User: A nanobody has to grip a site where helices, loops and a strand offer a mix of charges, hydrophobic side chains and backbone groups, repaying the cost of stripping away their water. Here that site is on an FBP domain-containing protein from an Actinomycetales bacterium.

Target: MRELTAEEISSCFVNCSAKDLEKLELPQDLADRPWPTLDFLGWIDPSTPLRGYLVVDLPEGLTGVRLRFPGNPPSTRRPSMCSFCHTVHAVGGVALVSAPRRAGESAGSFGTYACADLACSLHVRDLTGPFHGVPARETIGYDHSVERLRTNVAAFVHRVMRG

Starting nanobody: QVQLVESVGGLVQPGDSLRLSCAASGPTDEIVTMAWFRQVPGKEREFVSHIFWNGVTKYADSVEGRFTISRDSAKRTVYLQMNTLAPEDTAAYYCAATLYGSGGRIRPEDVDSWGQGTLVTVSS

Here is the predicted structure of the unmutated complex.
């Protein structure tokens, strides 16, 4: 994706109120991100491990989603798979994340399993160290795995937008 | 609830300029975005411009370079400076406010409060 400005990022969130925007903290390494390699920008809030963010450049425009991360450690000892990139991780490498909807909705979140580091773009390209998750083995090249990642992220974001 | 009141519009000639204002009242600190839409009878409301709470602006392609959105320092009044007006700019202009962000351009369904609208007529 193209390099994003702090202003663009701060103005694209669909599930943030004014109070949520006041709490928004950009990644401290924003300028150092590998922008050409990213299919979406993902980060954990510098102030709390319970809050994360996802920003994707969709055909209809730049779109950001605020995420809740679980506070409890995972109970399973089995490897888990990210719903976005299909990378299989050891215990703790996949989190059940949820996106809150606008205030006033009683069933107001949509959840999925995602890489706990939100580094899906790096995992599918084998750009993470040997101690990270193992990408799903495919008979196709990186182009098909990247296309699947982009499709799955877009689908998640669209479901949050539709309410 | 946020309430929005537009200034009086007008009748102008092609090439003229006009400035609209919109005053917000109520819980204005909850406003995320203020925007202008316009509507020609028989058509859907269309996006004209918005200003986000951090000052970031966006324009429809049809008005970019001719229209400028701005706001006062208290963030309670938004302005639309319309330059080089043409007959195709004839519409009812609506002020709008959102309480949540929106991806890309604001859609009518994203709007939480509408003004009553004000008519701008550019002679043909």
């Amino acid at each position: 994706m193209r390099e994003l400005t702090a202003e663009e990022i701060s103005s694209c969130f669909v599930n943030c109120s004014a109070k949520d925007l006041e709490k928004l903290e950009l990644p401290q390494d924003l300028a150092d991100r590998p922008w050409p390699t990213l299919d979406f920008l993902g980060w954990i809030d510098p102030s709390t491990p319970l809050r994360g963010y996802l920003v994707v450049d969709l055909p209809e425009g730049l779109t950001g989603v605020r995420l809740r991360f679980p506070g409890n450690p995972p109970s399973t000892r089995r490897p888990s798979m990210c719903s976005f990139c299909h990378t299989v991780h050891a215990v703790g490498g996949v989190a059940l994340v949820s996106a809150p909807r606008r205030a006033g909705e009683s069933a107001g979140s949509f959840g999925t399993y995602a890489c706990a580091d939100l580094a899906c773009s790096l995992h599918v390209r084998d750009l993470t160290g040997p101690f990270h998750g193992v990408p799903a083995r495919e008979t196709i090249g990186y182009d098909h795995s990247v296309e699947r990642l982009r499709t799955n992220v877009a689908a998640f974001v669209h479901r949050v937008m539709r309410g | 609830q946020v309430q929005l009141v537009e200034s009086v519009g007008g009748l102008v000639q092609p090439g003229d300029s006009l400035r609209l204002s919109c005053a917000a009242s109520g819980p204005t600190d909850e406003i995320v975005t203020m925007a202008w839409f316009r509507q020609v009878p028989g058509k859907e409301r269309e996006f004209v411009s918005h200003i986000f709470w951090n000052g970031v602006t966006k324009y429809a392609d049809s008005v970019e370079g001719r229209f400028t959105i701005s706001r006062d320092s208290a963030k309670r009044t938004v302005y639309l400076q319309m330059n080089t007006l043409a007959p195709e700019d004839t519409a009812a202009y609506y002020c709008a406010a959102t309480l949540y962000g929106s991806g890309g351009r604001i859609r009518p369904e994203d709007v939480d409060s509408w003004g009553q609208g004000t008519l701008v007529t550019v002679s043909s």

How do they meet?

Model: All structures and binding effects here are computed, not measured. Numbering is sequential along each chain, and mutations are always the binder's. Its CDR1 and CDR2 lie against the target's helices, while CDR3 reaches target Cys16, Leu62 and Arg102. Each candidate is built on and compared with the incumbent, the best design so far.

User: Would Phe52→Tyr, Gly101→Pro and Asp110→Arg be a gain or a loss for binding?

Model: A large predicted loss, with no reliable pose. Proline removes the backbone NH where Gly101 bonds to target Cys16, and Arg110 brings positive charge near target Arg102. Either might hurt, as might altering Phe52's packing on the helices.

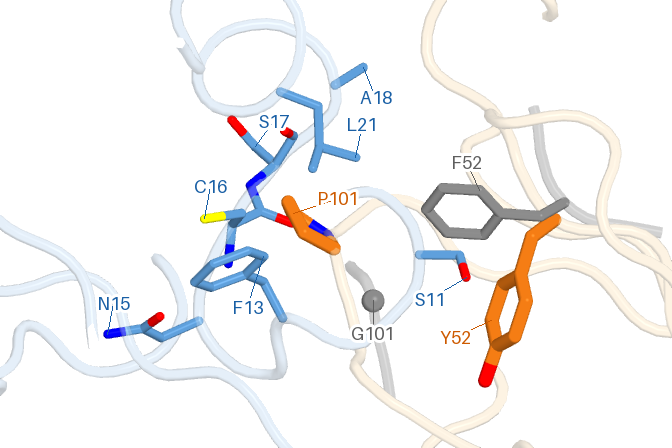
Gly101→Pro and Phe52→Tyr overlaid on the earlier pose near target Ser11, Cys16 and Leu21, with old side chains gray, new ones orange and target residues blue. Throughout, dashed lines are the polar contacts of just the one model drawn; the text counts only contacts that most of the models share.

User: Is Trp53→His with Gly104→Leu likely to gain or lose affinity?

Model: Likely to gain, so this becomes the incumbent. His53 keeps the contact with target Leu21, while position 104 trades a backbone hydrogen bond to target Leu62 for hydrophobic packing against it. Binder Ser102 gains a backbone bond to target Phe13. Neither mutation can be credited alone.

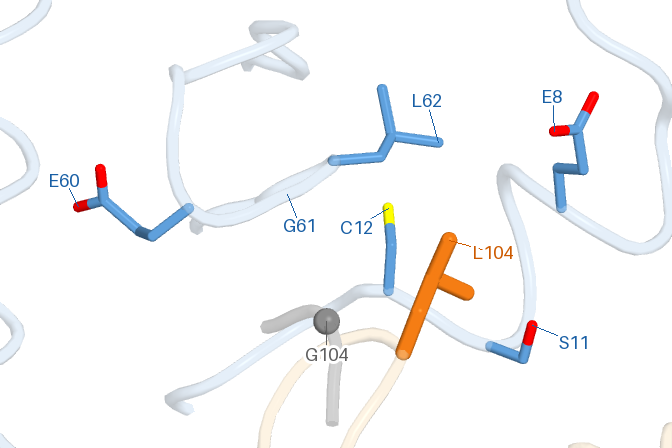
Gly104→Leu near target Glu8, Ser11 and Leu62.

User: Would Asp29→Asn, Ser102→Gly and Gly103→His be worth keeping?

Model: No, predicted binding declines. Position 29 still only grazes target Ala18, and Gly102 retains the backbone bond to target Phe13. His103 brushes the target's strand around Leu62, apparently adding bulk without firm contact.

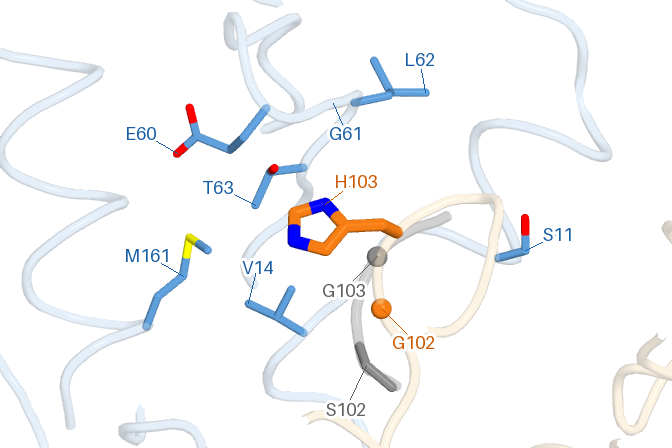
Gly103→His and Ser102→Gly near target Ser11, Glu60 and Leu62.

User: With Gly101→Asp, Gly103→Trp and Asp110→Gly, does the binder hold on more tightly?

Model: Seemingly not; its modelled grip loosens sharply, leaving no dependable pose. Asp110's salt bridge to target Arg102 is removed, and replacing both glycines may crowd a loop lying close to the target's backbone.

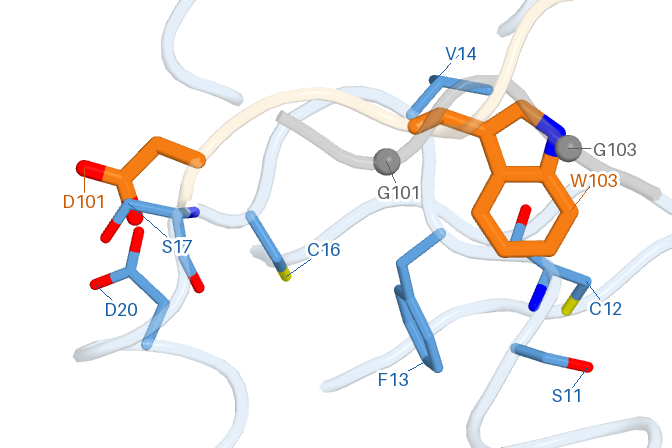
Gly103→Trp and Gly101→Asp overlaid on the earlier pose near target Ser11, Phe13 and Cys16.

User: Do His53→Leu and Gly101→Asn strengthen or weaken the complex?

Model: They are predicted to weaken it. Leu53 adds target Ala18 to its Leu21 contact. Asn101 bonds to the backbone of target Ser11 and Phe13, but the backbone pairings of position 101 with target Cys16 and binder Ser102 with target Phe13 disappear, perhaps a poor trade.

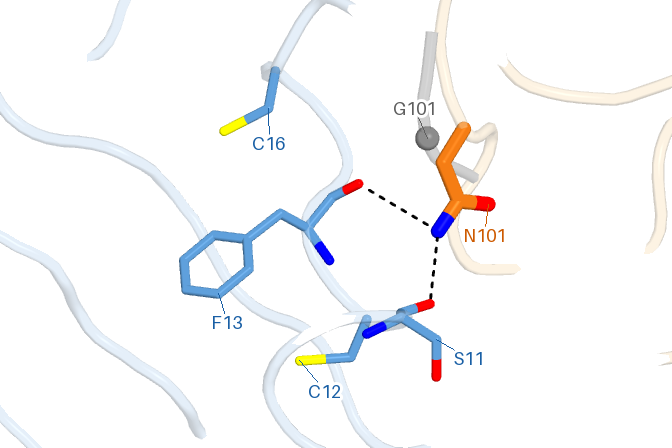
Gly101→Asn near target Ser11, Phe13 and Cys16.

User: Would Thr33→Ser, His53→Arg and Asp110→Leu be a gain or a loss?

Model: A predicted gain, and all three enter the incumbent. Position 33 has no steady contact either way, and position 53 shifts from target Leu21 to Ala18. Leu110 gives up the salt bridge to target Arg102 but keeps the backbone bond and packs against it; arginine's hydrocarbon stem can suit a nonpolar partner. Binder Gly101 gains bonds to target Phe13 and Arg102. The credit cannot be divided.

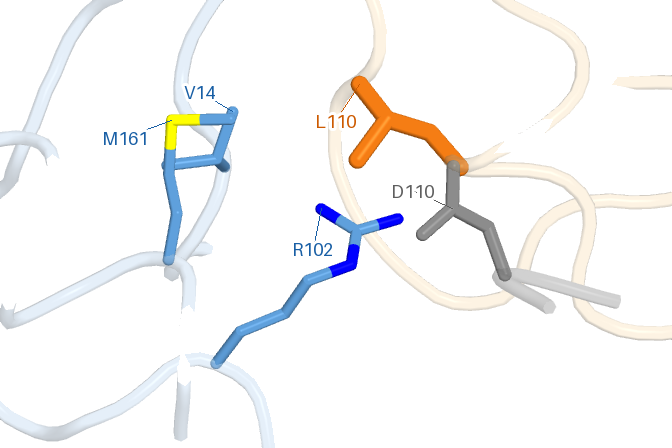
Asp110→Leu near target Val14, Arg102 and Met161.

User: Assess Val56→Arg with Gly101→Ile: is affinity likely to rise or fall?

Model: Likely to fall steeply, with no credible pose. Arginine could in principle pair with target Glu7, where Val56 packs, but a branched isoleucine may disrupt Gly101's close backbone bonding.

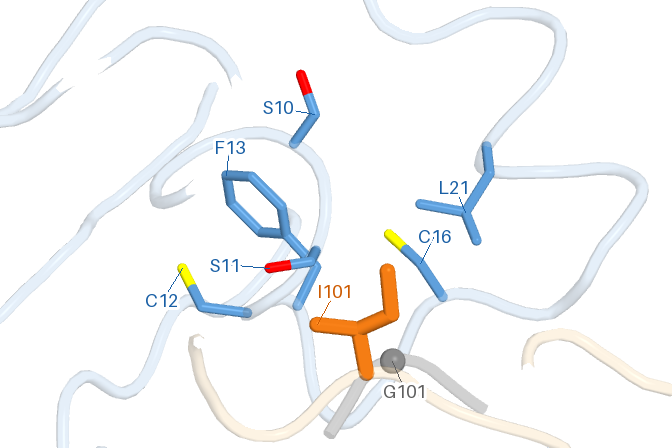
Gly101→Ile overlaid on the earlier pose near target Phe13 and Cys16.

User: If Ser102→Leu were adopted, would it be worth keeping?

Model: No, predicted binding drops sharply. Ser102 bonds to target Ser11 and Arg102, whereas leucine only skims the surface. Binder Gly101 and Gly103 also lose backbone bonds, suggesting that this bulky, nonpolar side chain displaces the loop.

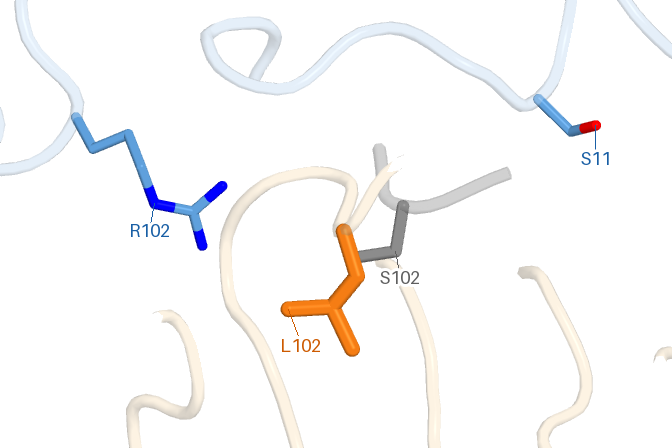
Ser102→Leu near target Ser11 and Arg102.

User: Do Tyr100→Asp, Leu104→Val and Leu110→Gln give a tighter hold?

Model: Seemingly not; the predicted hold is far looser and the pose uncertain. Tyr100's ring lies across target Asn15, Cys16, Ser17 and Arg102, a span aspartate cannot cover. The leucines' packing on the target's Glu8 helix and Arg102 is also at stake.

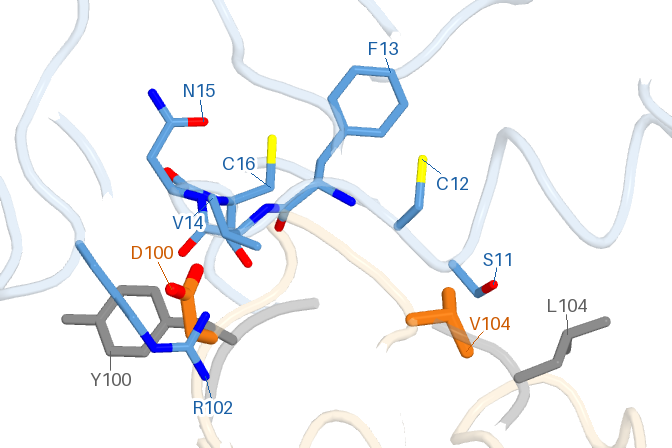
Tyr100→Asp and Leu104→Val overlaid on the earlier pose near target Ser11, Asn15 and Arg102.

User: Does Asp112→Gly strengthen or weaken the complex?

Model: It weakens the modelled complex greatly, and no convincing pose remains. This lone mutation removes a salt bridge to target Arg102, so that charge pair probably matters, though glycine may also slacken the loop.

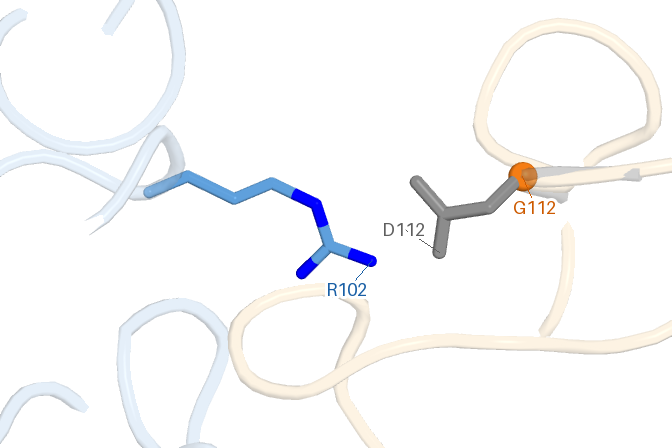
Asp112→Gly overlaid on the earlier pose beside target Arg102.

User: Would Glu30→Asp, Val56→Ile and Arg105→Lys be a gain or a loss?

Model: A predicted loss. Position 30 still grazes target Ala18, position 56 still meets target Glu7, and position 105 has no steady partner. However, binder Leu104 loses its hold on target Glu7 and its bond to Ser11, so even conservative mutations may shift their neighbours.

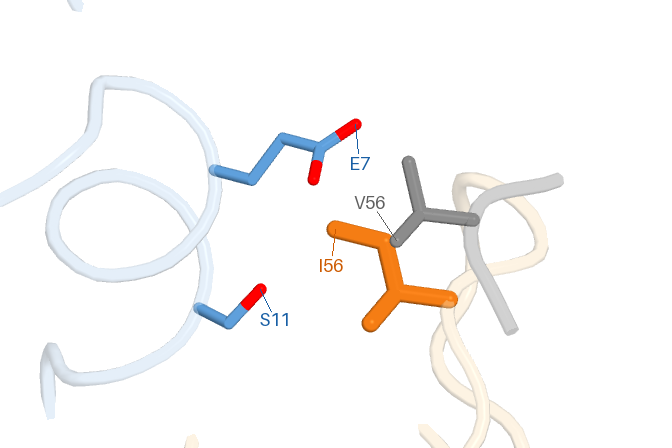
Val56→Ile near target Glu7 and Ser11.

User: Is a candidate with Phe52→Leu, Val56→Asn and Gly103→Ser likely to gain or lose affinity?

Model: Likely to lose a great deal, with no trustworthy pose. The mutations alter packing on target Glu7, Ser11 and Leu21, and add a side chain where Gly103 pairs with target Ser11's backbone. Any could be responsible.

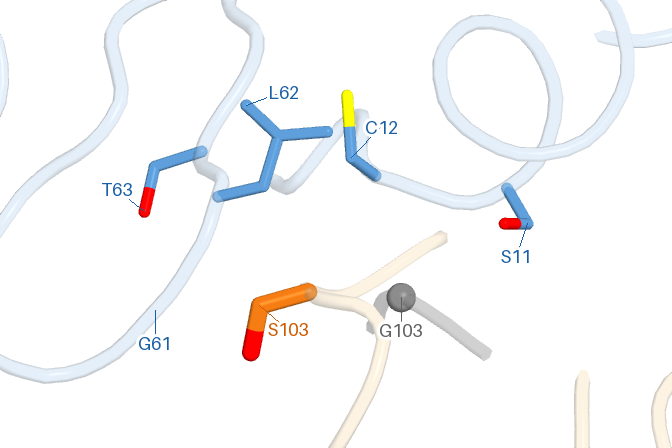
Gly103→Ser near target Ser11, Cys12 and Leu62.

User: Would Glu30→Lys be worth adopting?

Model: No, predicted binding falls heavily and the pose becomes unreliable. Glu30 hardly reaches target Ala18, so contacts do not explain this. The charge reversal might act at longer range.

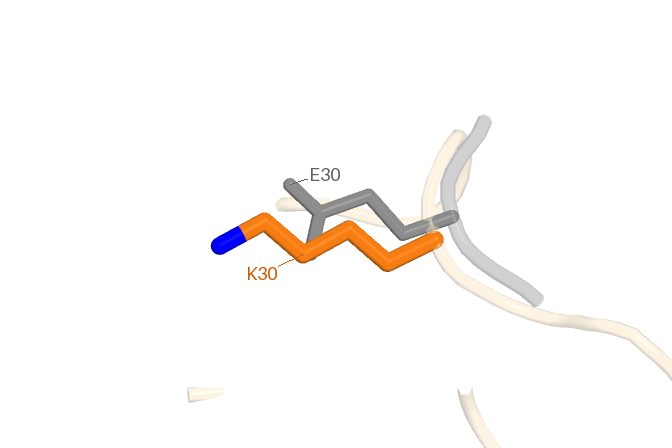
Glu30→Lys overlaid on the earlier pose, with no target residue close enough to draw.

User: Does the Leu110→Val candidate hold on more tightly?

Model: Seemingly not; its computed grip is much weaker. Valine keeps the packing and backbone bond with target Arg102, yet binder Gly101 and Ser102 lose backbone bonds to target Phe13 and Ser11. A shorter side chain, branched nearer the backbone, may seat CDR3 differently.

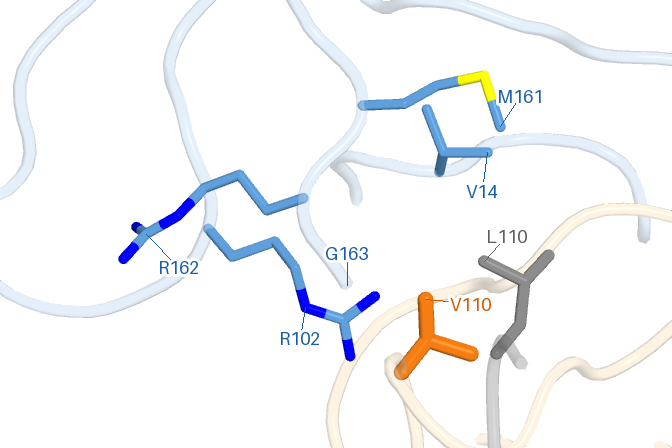
Leu110→Val near target Val14, Arg102 and Met161.

User: Do Phe52→Tyr and Leu110→Ile strengthen or weaken the complex?

Model: They weaken it markedly in the prediction. Both retain their partners, target Ser11 and Leu21 for position 52 and Arg102 for 110, but binder residues 101 to 103 lose backbone bonds. Isoleucine branches like valine, suggesting the same problem, though tyrosine may contribute.

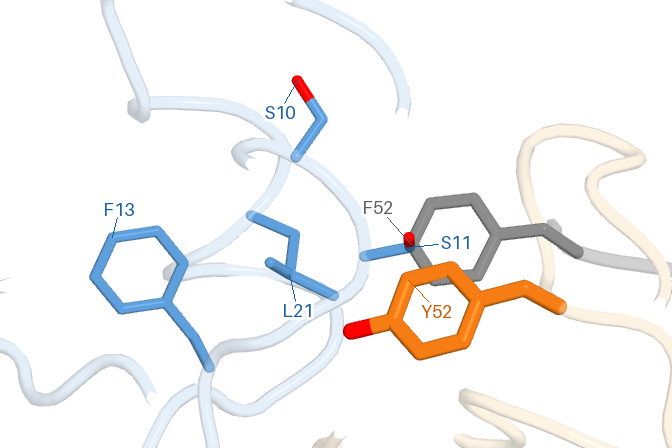
Phe52→Tyr near target Ser11, Phe13 and Leu21.

User: Would Asp29→Met, Gly101→Val and Arg107→Asn be a gain or a loss?

Model: A large predicted loss, without a settled pose. Asp29 is peripheral, but valine may crowd Gly101's backbone bonds. Asparagine also lacks the reach of Arg107, which lies along target Glu60 and Gly61 and bonds to Leu62 and Thr63.

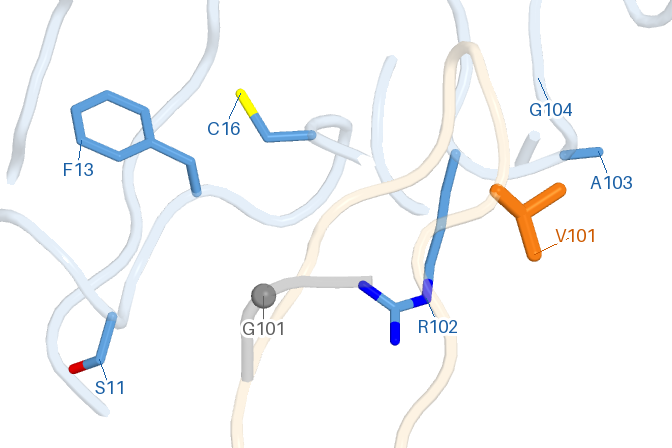
Gly101→Val overlaid on the earlier pose near target Phe13, Cys16 and Arg102.

User: Is Ile106→Leu likely to gain or lose affinity?

Model: Likely to gain, making it the incumbent. Neither residue steadily touches the target, and binder Phe52 and Leu104 actually lose packing on target Leu21 and Glu7 respectively. The contacts offer no explanation; leucine might better support the loop's shape.

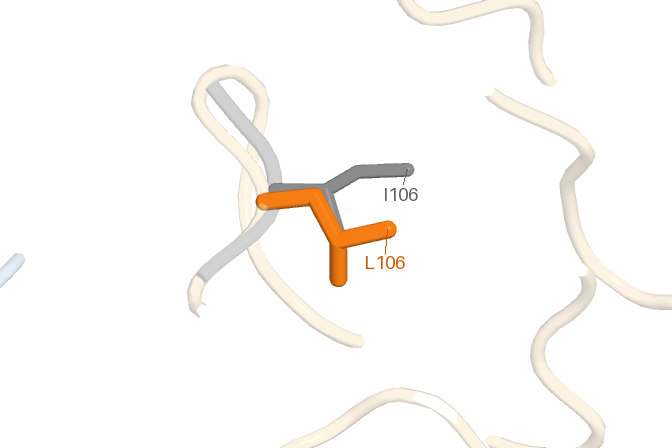
Ile106→Leu, with no target residue close enough to draw.

User: Would Arg107→Ile with Leu110→Val be worth keeping?

Model: No, predicted binding declines steeply. Ile107 loses arginine's contacts with the target's strand. Val110 still meets target Arg102, but binder Ser102 and Gly103 lose their bonds to target Ser11. Valine is already costly alone, so isoleucine's share is unclear.

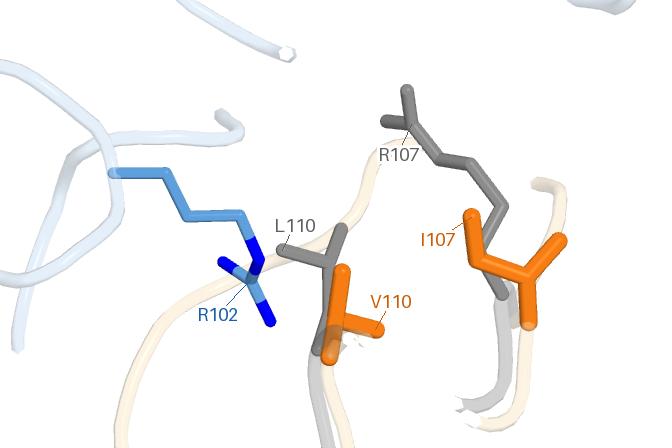
Arg107→Ile and Leu110→Val near target Arg102, with the old binder overlaid on the new pose.

User: Which design comes out best overall?

Model: The one carrying Thr33→Ser, Trp53→Arg, Gly104→Leu, Ile106→Leu and Asp110→Leu. Its modelled interface is confident, and its predicted binding is far better than the start's.

Final sequence: QVQLVESVGGLVQPGDSLRLSCAASGPTDEIVSMAWFRQVPGKEREFVSHIFRNGVTKYADSVEGRFTISRDSAKRTVYLQMNTLAPEDTAAYYCAATLYGSGLRLRPELVDSWGQGTLVTVSS

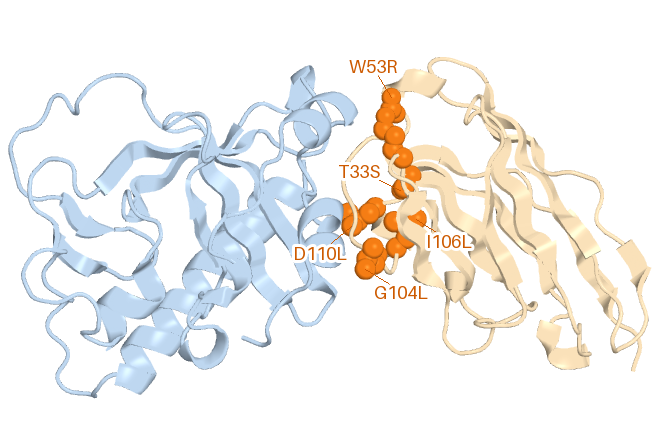
The whole final complex, with the target pale blue, the binder pale orange and side chains that differ from the start as orange spheres.

User: What does this target want from a binder?

Model: The predictions favor a compact Gly101, Ser102, Gly103 stretch whose backbone bonds to target Ser11, Phe13 and Cys16, flanked by aromatic Tyr100 and by Leu104 against the helix. Target Arg102 suits an acidic partner at binder position 112 and leucine packing from 110. Binder Arg107 supplies long reach and hydrogen bonds to the target's strand, while Val32, Phe52, Arg53 and Val56 cover the helices. Leucine is preferred at 106, despite making no steady contact.

They disfavor leucine at binder position 102, valine at 110, glycine at 112 and lysine at 30. Every candidate replacing Gly101 or Gly103 also fares worse, though always alongside other mutations, so added bulk there is best avoided.